# Shaping a nanobody against a Pseudomonas DUF1652 protein

The target is a DUF1652 domain-containing protein from Pseudomonas, possibly a single domain of it. Its binding site combines strands, loops and helices, and the binder is a 126-residue nanobody. All structures and binding effects here are computed rather than measured, so they may be mistaken.

Target sequence: MNMKQIAGLFEDFIPSYECHASPGAQGSITLQFDSRVTSDAHFTIQGITPERLANEQRILEISQTLQDEFALVRAGLHRKPHV

Starting nanobody: EVQLLESGGGLVQAGDSLRLSCAASGRILSTYPMGWFRQAPGKEREFVAAINLDGSSTYYADSVKGRFTISRDNAKNTVYLQMNSLKPEDTAIYYCAALLFFSSNVGYSERLADYWGQGTQVTVSS

Modelled complex:
Amino acid sequence: MNMKQIAGLFEDFIPSYECHASPGAQGSITLQFDSRVTSDAHFTIQGITPERLANEQRILEISQTLQDEFALVRAGLHRKPHV
Amino acid sequence: EVQLLESGGGLVQAGDSLRLSCAASGRILSTYPMGWFRQAPGKEREFVAAINLDGSSTYYADSVKGRFTISRDNAKNTVYLQMNSLKPEDTAIYYCAALLFFSSNVGYSERLADYWGQGTQVTVSS
Repeated sequence: MNMKQIAGLFEDFIPSYECHASPGAQGSITLQFDSRVTSDAHFTIQGITPERLANEQRILEISQTLQDEFALVRAGLHRKPHV
Repeated sequence: EVQLLESGGGLVQAGDSLRLSCAASGRILSTYPMGWFRQAPGKEREFVAAINLDGSSTYYADSVKGRFTISRDNAKNTVYLQMNSLKPEDTAIYYCAALLFFSSNVGYSERLADYWGQGTQVTVSS
């Protein structure tokens, strides 16, 4: 699966974000997400192994996790309650 | 499958330093971002530090920033946590984890780790 196909699947599963996929260090994949809705919501995801993005089902699983994490960061909940 | 083993825990005095190690077997750690988490008695497991797979970037919880340093030696398939200026509040079981990804602007919950070590106890007396 090439970078365009990966990015396209992420955009299908997280339609509120644009996605760009590129090669990262040591054979990993970097994903850049930019919100289509708010101009200040940008997330850079590095170091994903190609194995985790090998098929549509794995990309779906990761997209669900990322959607939840993006929502937590935007709500200010994820980083502040480190107690 | 990755198997992770932490070591270097122990009982120390407040203000002391301690270095934790995490050795991997079965797979090469250089293909994973790595992290340290900790769990104090009666509390949820919390994020401590993360390092990208090539060591180029690190990220720390606010509570340890400036005192703890995560590093990795991919040739030895090992990750380290140097803990300086230890406080009683740092008392916990420390866990090494292989992470799904590295980011400096996405938080780290437990579900972002695929593989966990068994943990090593760090106790800081006042």

Numbering runs sequentially along each chain, without an antibody scheme. Each step mutates the working design, meaning the best nanobody so far, in or around its binding loops, CDR1 to CDR3.

## CDR1 and CDR3

Binder P33 rests against target G47, while binder L99 has no steady partner. Does P33Q+L99Q hold the target more firmly? No, far less firmly, the prediction says. No reliable pose emerges; perhaps the glutamines disturb the loops' shape.

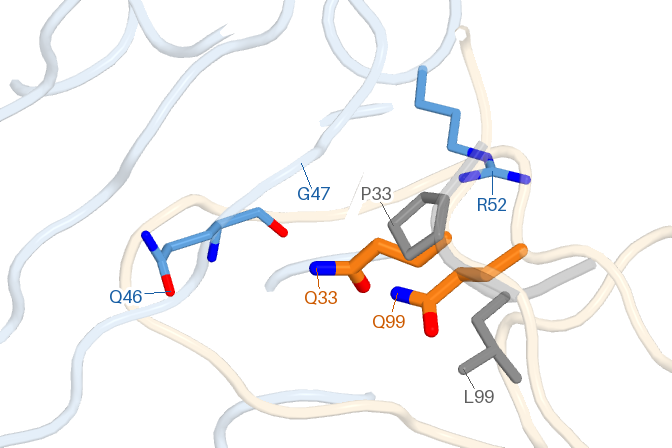
P33Q+L99Q overlaid on the earlier pose near target Q46, G47 and R52, with old side chains gray, new ones orange and target residues blue. Here and below, any dashes link polar atoms that lie close in one sampled model; only those that persist from model to model count as bonds in the text.

Binder S30 grazes target Q26, and binder D114 forms a salt bridge with target R52. After S30D+D114S, is binding more or less avid? Neither, as modelled. D30 brushes target T49 and the bridge disappears, suggesting that it is dispensable.

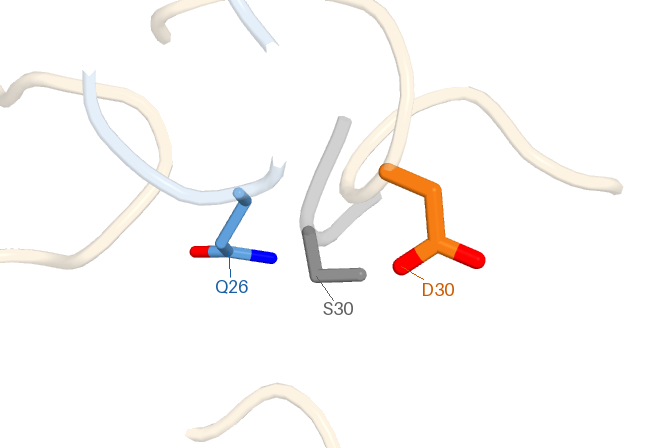
S30D beside target Q26.

Binder N105 hydrogen-bonds to the target's H42 backbone and lies against its F43; binder G107 skims target E69, V73, H78 and R79. Does N105T+G107R bind less well? No, about as well, by prediction. Threonine keeps the F43 contact without the hydrogen bond, which may therefore matter little.

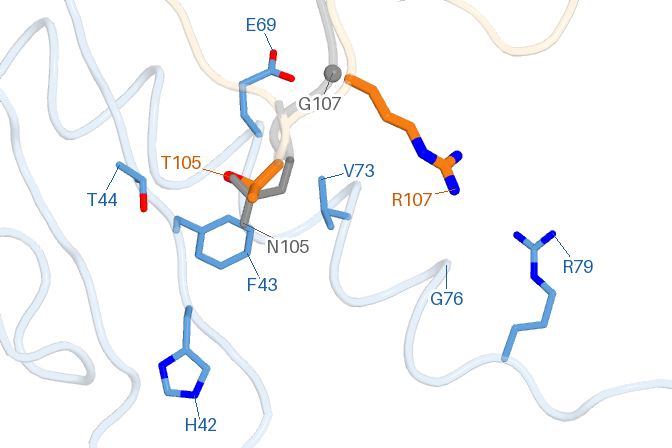
N105T+G107R near target H42, F43, E69 and V73.

Binder F102 makes a backbone-to-backbone hydrogen bond with target Q46, while binder Y108 has no lasting contact. Does F102W+Y108F weaken the interaction? Yes, predicted binding falls sharply, leaving no dependable pose. Tryptophan's bulk or the missing tyrosine hydroxyl could unsettle CDR3.

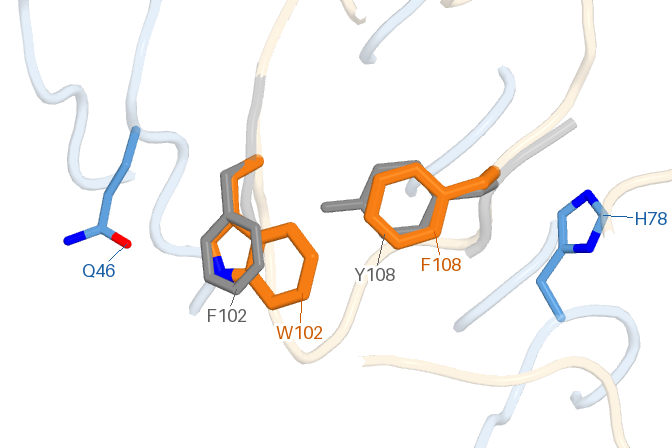
F102W+Y108F with target Q46 and H78.

Binder Y32 leans on target T49, and binder G107 still skims the region around target V73. Does Y32H+G107R give a firmer hold? Yes, the computed hold is firmer, and both mutations enter the working design.

H32 has no steady contact, and R107 only brushes target E69, L72 and V73. Binder S30 gains a backbone hydrogen bond to target Q26, while binder V106 leaves target F43 and F70. These contacts do not clearly explain the gain.

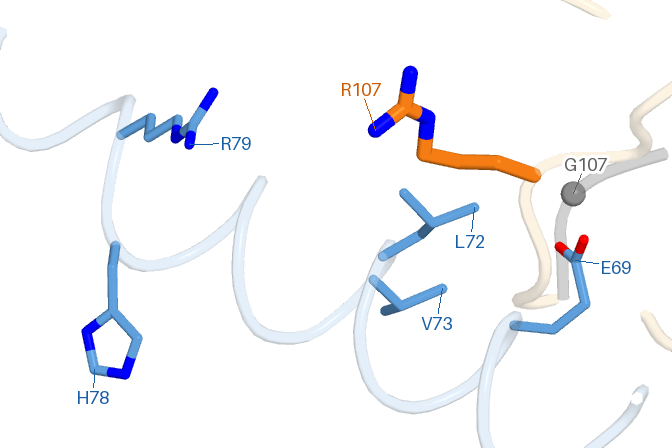
G107R near target E69, L72, V73, H78 and R79.

## CDR2 and the target's loop

Binder L53 and D54 sit against target Q26 and A25, respectively. Is binding more or less avid after L53S+D54V? Much less avid, in the prediction, with no trustworthy pose. Reversing the greasy and polar character of these neighbors may spoil their fit.

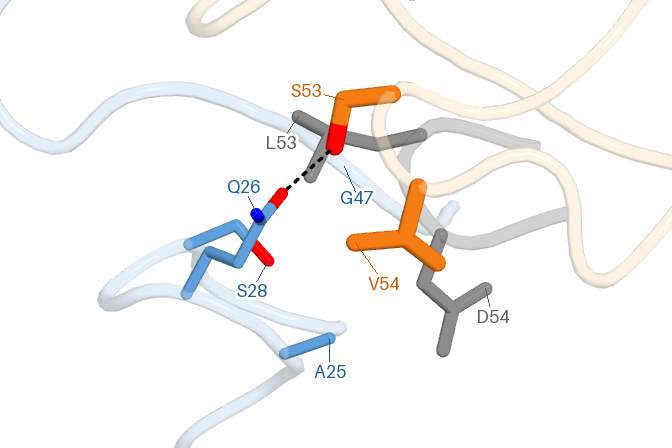
L53S+D54V near target A25, Q26, S28 and G47.

## Along the target's helix and strand

Binder S30 has its backbone bond to target Q26, and binder R111 forms a salt bridge with target D68. Does S30W+R111N bind less well? No, it is expected to bind about as well, and the working design stays. W30 keeps the bond, which needs no particular side chain. N111 merely grazes target T65, so this bridge also looks expendable.

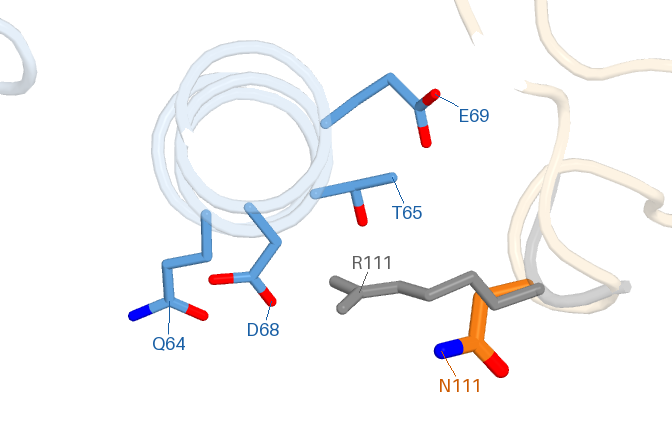
R111N near target Q64, T65, D68 and E69.

Binder F102 both hydrogen-bonds to and presses on target Q46; binder S109 hydrogen-bonds to target E69. Does F102M+S109K weaken the interaction? Yes, greatly, as computed. Methionine keeps both Q46 contacts, but lysine only skims target E69 and L72, and binder S30 loses its bond. The missing ring or hydrogen bonds may be responsible, although binder Y59 gains a bond to Q46.

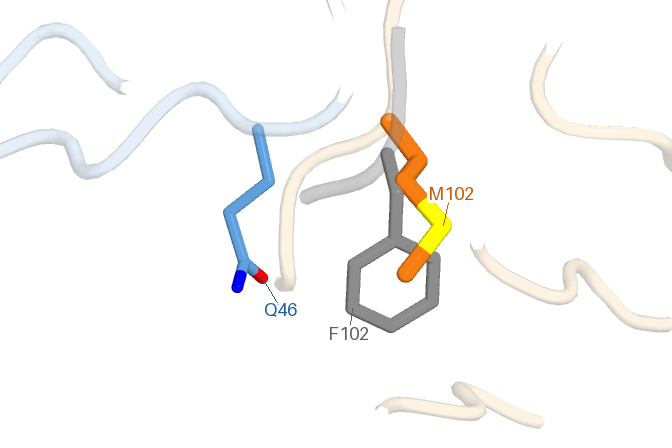
F102M beside target Q46.

Binder F102 meets the strand at target Q46, and binder N105 meets it at target H42 and F43. Does F102D+N105L grip more firmly? No, the predicted grip is far looser, and no convincing pose remains. Trading a ring for a charge and an amide for a hydrocarbon could disrupt pairing with the strand.

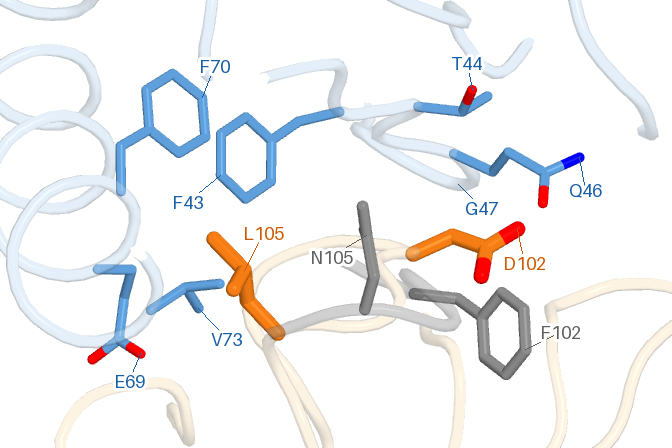
F102D+N105L overlaid on the earlier pose near target F43, T44, Q46 and F70.

Binder S109 hydrogen-bonds to target E69, and binder L112 rests against it. After S109Y+L112I, is binding more or less avid? Less avid, as modelled. Tyrosine keeps the bond and adds packing, but isoleucine scarcely reaches E69. Leucine's shape may suit this helix better.

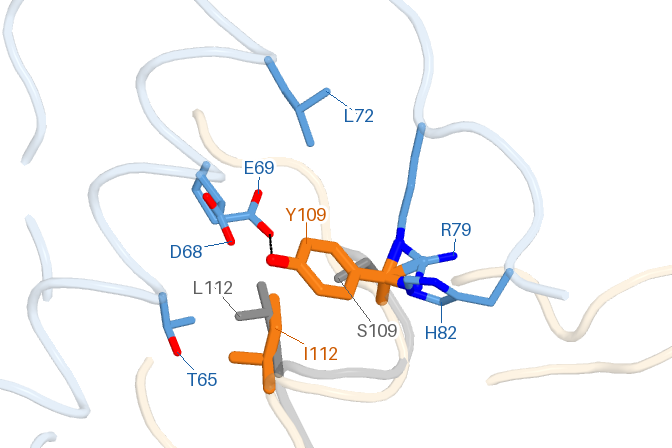
S109Y+L112I near target T65, D68, E69 and L72.

Binder S104 has no steady partner, while binder N105 still engages target H42 and F43. Does S104T+N105D bind less well? No, it is predicted to bind better, and both mutations are carried forward.

D105 stays against F43 and now hydrogen-bonds to the target's T44 backbone instead of H42's. That may seat the loop better, though T104 could also help shape it without a steady target contact.

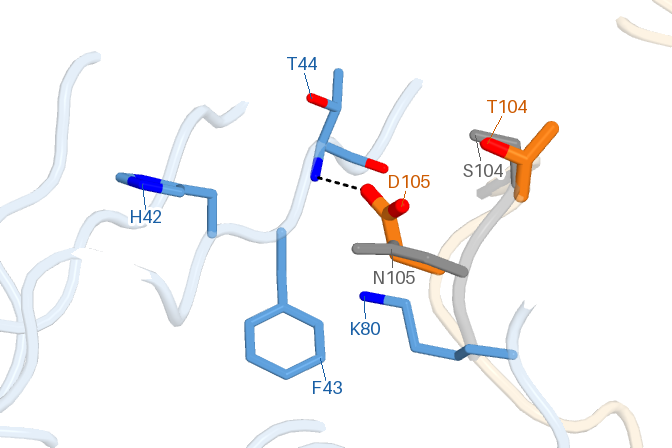
S104T+N105D near target H42, F43, T44 and K80.

Binder R107 now lies against target H78, and binder Y108 still lacks a steady contact. Does R107D+Y108A weaken the interaction? Yes, the computed loss is large. Yet D107 packs against and hydrogen-bonds to target H78 and R79, so the contacts do not explain it. Tyrosine might support CDR3 from within.

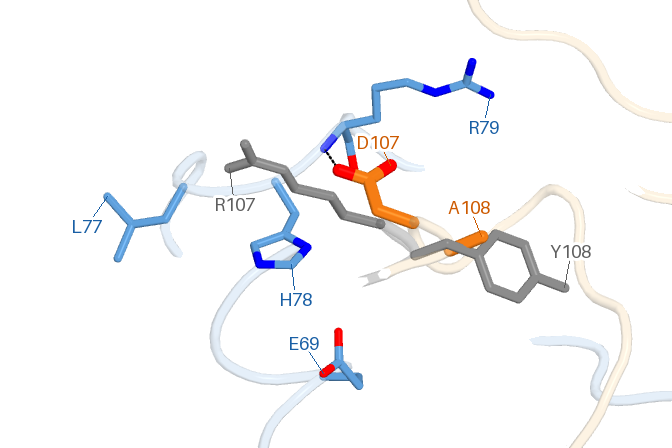
R107D+Y108A near target E69, L77, H78 and R79.

## Where the target's loops meet its strands

Binder S30 bonds through backbone to target Q26, and binder L53 covers target Q26 and G47. Does S30P+L53P hold the target more firmly? Yes, by prediction, and both prolines join the working design.

P30 trades the hydrogen bond for packing against Q26, P53 keeps leucine's partners, and binder H32 settles against target T49. Proline restricts backbone motion, so the loops may be held nearer their bound shapes.

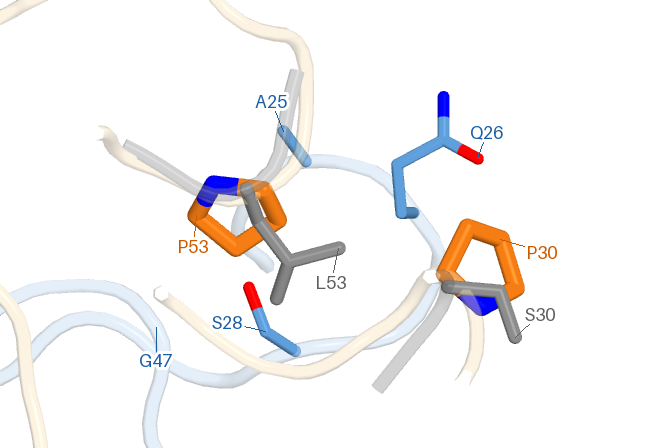
S30P+L53P near target A25, Q26, S28 and G47.

Binder P53 touches target Q26 and G47, near where binder F102 meets target Q46. Is binding more or less avid with P53F+F102N? Far less avid, as computed, and the pose becomes uncertain. A large ring may crowd position 53, while asparagine may offer too little surface at 102.

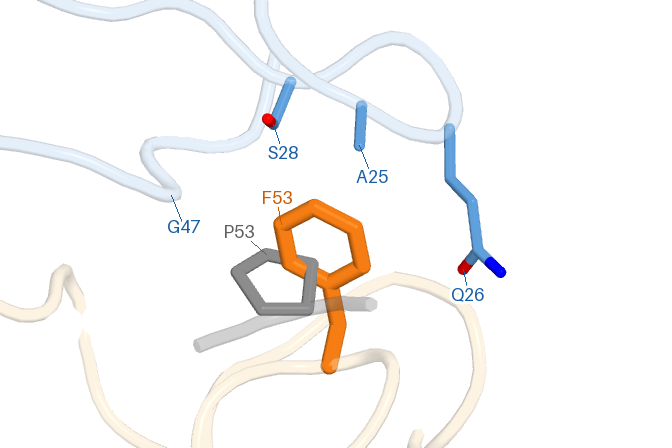
P53F near target A25, Q26, S28 and G47.

Binder H32 rests on target T49, and binder D105 engages target F43 and T44. Does H32N+D105G bind less well? Yes, much less well in the prediction. The pose shifts, with N32 just brushing T49 and G105 grazing target V73. Glycine plausibly removes an anchor and loosens the loop.

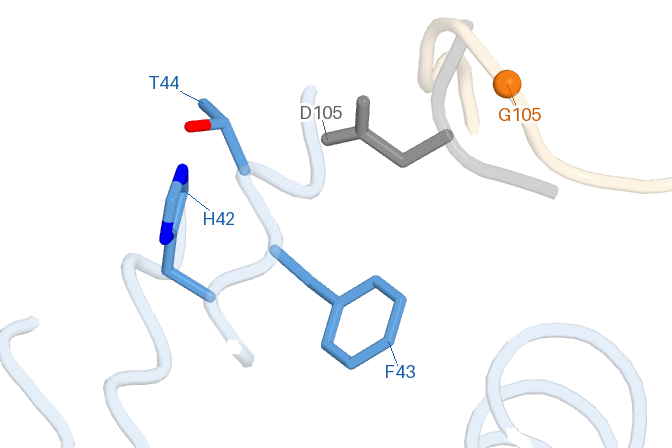
D105G near target H42, F43 and T44.

## CDR3 between strand and helix

Binder L100 lightly touches target G47, I48, R52, I62 and T65, while binder D105 holds the strand. Does L100E+D105L weaken the interaction? Yes, modelled binding drops steeply. E100 packs against R52 without a salt bridge, and L105 keeps target F43 but loses the bond to target T44. A poorly accommodated charge or that lost bond could be the cost.

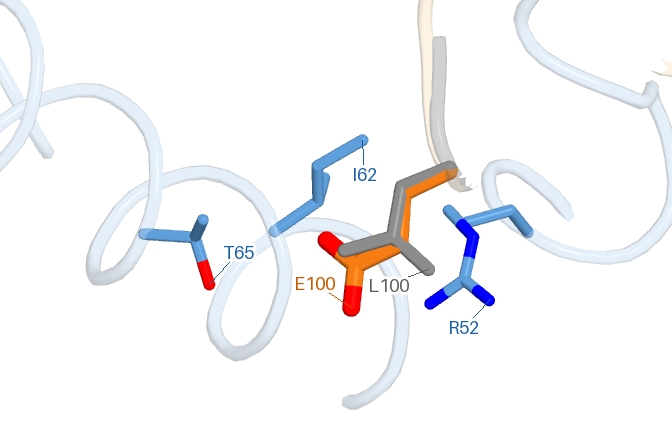
L100E near target R52, I62 and T65.

Binder Y59 has no steady target contact, and binder L100 has only its light ones. Does Y59H+L100V give a firmer hold? No, the expected hold is far weaker. Valine does pack against target R52 and I62, so the contacts leave this loss unexplained.

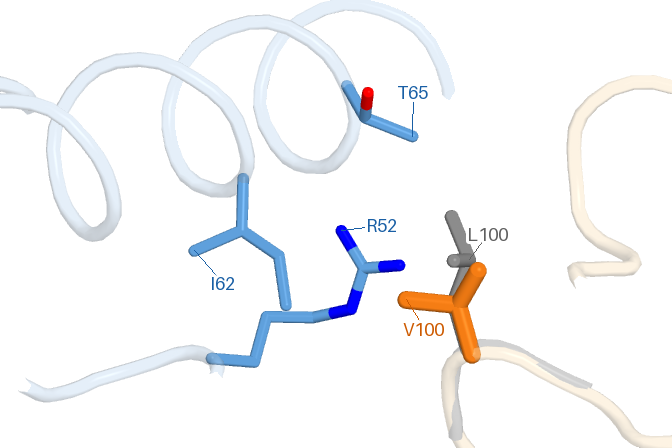
L100V near target R52, I62 and T65.

Binder S103 hydrogen-bonds to the target's T44 backbone, along the loop from the lightly engaged L100. After L100S+S103E, is binding more or less avid? Much less avid, the prediction says, with no credible pose. Glutamate may be too long to replace serine against the strand, and losing leucine may deprive the loop of support.

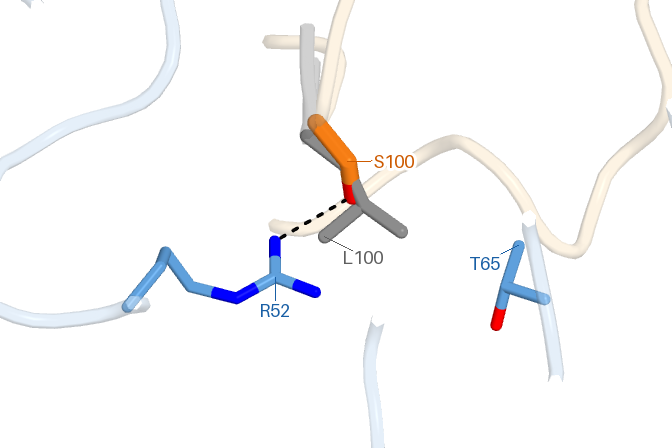
L100S near target R52 and T65.

## The whole interface

The best design carries S30P+Y32H+L53P+S104T+N105D+G107R. It is predicted to bind far better than the starting nanobody, with a confidently modelled interface.

Its sequence: EVQLLESGGGLVQAGDSLRLSCAASGRILPTHPMGWFRQAPGKEREFVAAINPDGSSTYYADSVKGRFTISRDNAKNTVYLQMNSLKPEDTAIYYCAALLFFSTDVRYSERLADYWGQGTQVTVSS

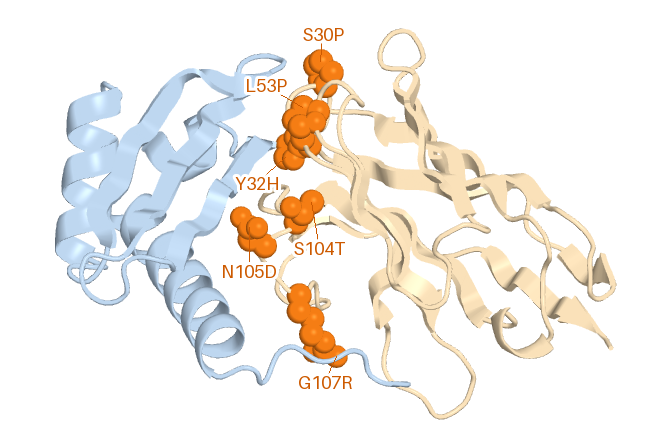
The final complex, with the target pale blue, the binder pale orange and side chains that differ from the start as orange spheres.

What does this target want? Mutations come in pairs here, so preferences at single positions are inferences. The predictions favor a CDR3 that follows the target's strand: binder F101 against target I45 and L66, binder F102 paired with target Q46, and binder S103 and D105 bonded to the target's T44 backbone. They favor phenylalanine at 102, leucine at 100 despite its light contacts, and a compact polar side chain at 105.

Around target Q26 and G47, the predictions favor prolines at binder positions 30, 33 and 53, with binder D54 beside target A25. On the helix, they favor keeping binder S109 and L112 near target E69. The salt bridges from binder R111 and D114 each appear negotiable.

The changes to avoid are those seen in large predicted losses, notably replacing binder L100, F102 or Y108, putting leucine or glycine at 105, or putting serine or phenylalanine at 53. Extra contacts alone are a poor guide, since several variants gain them while their predicted binding falls.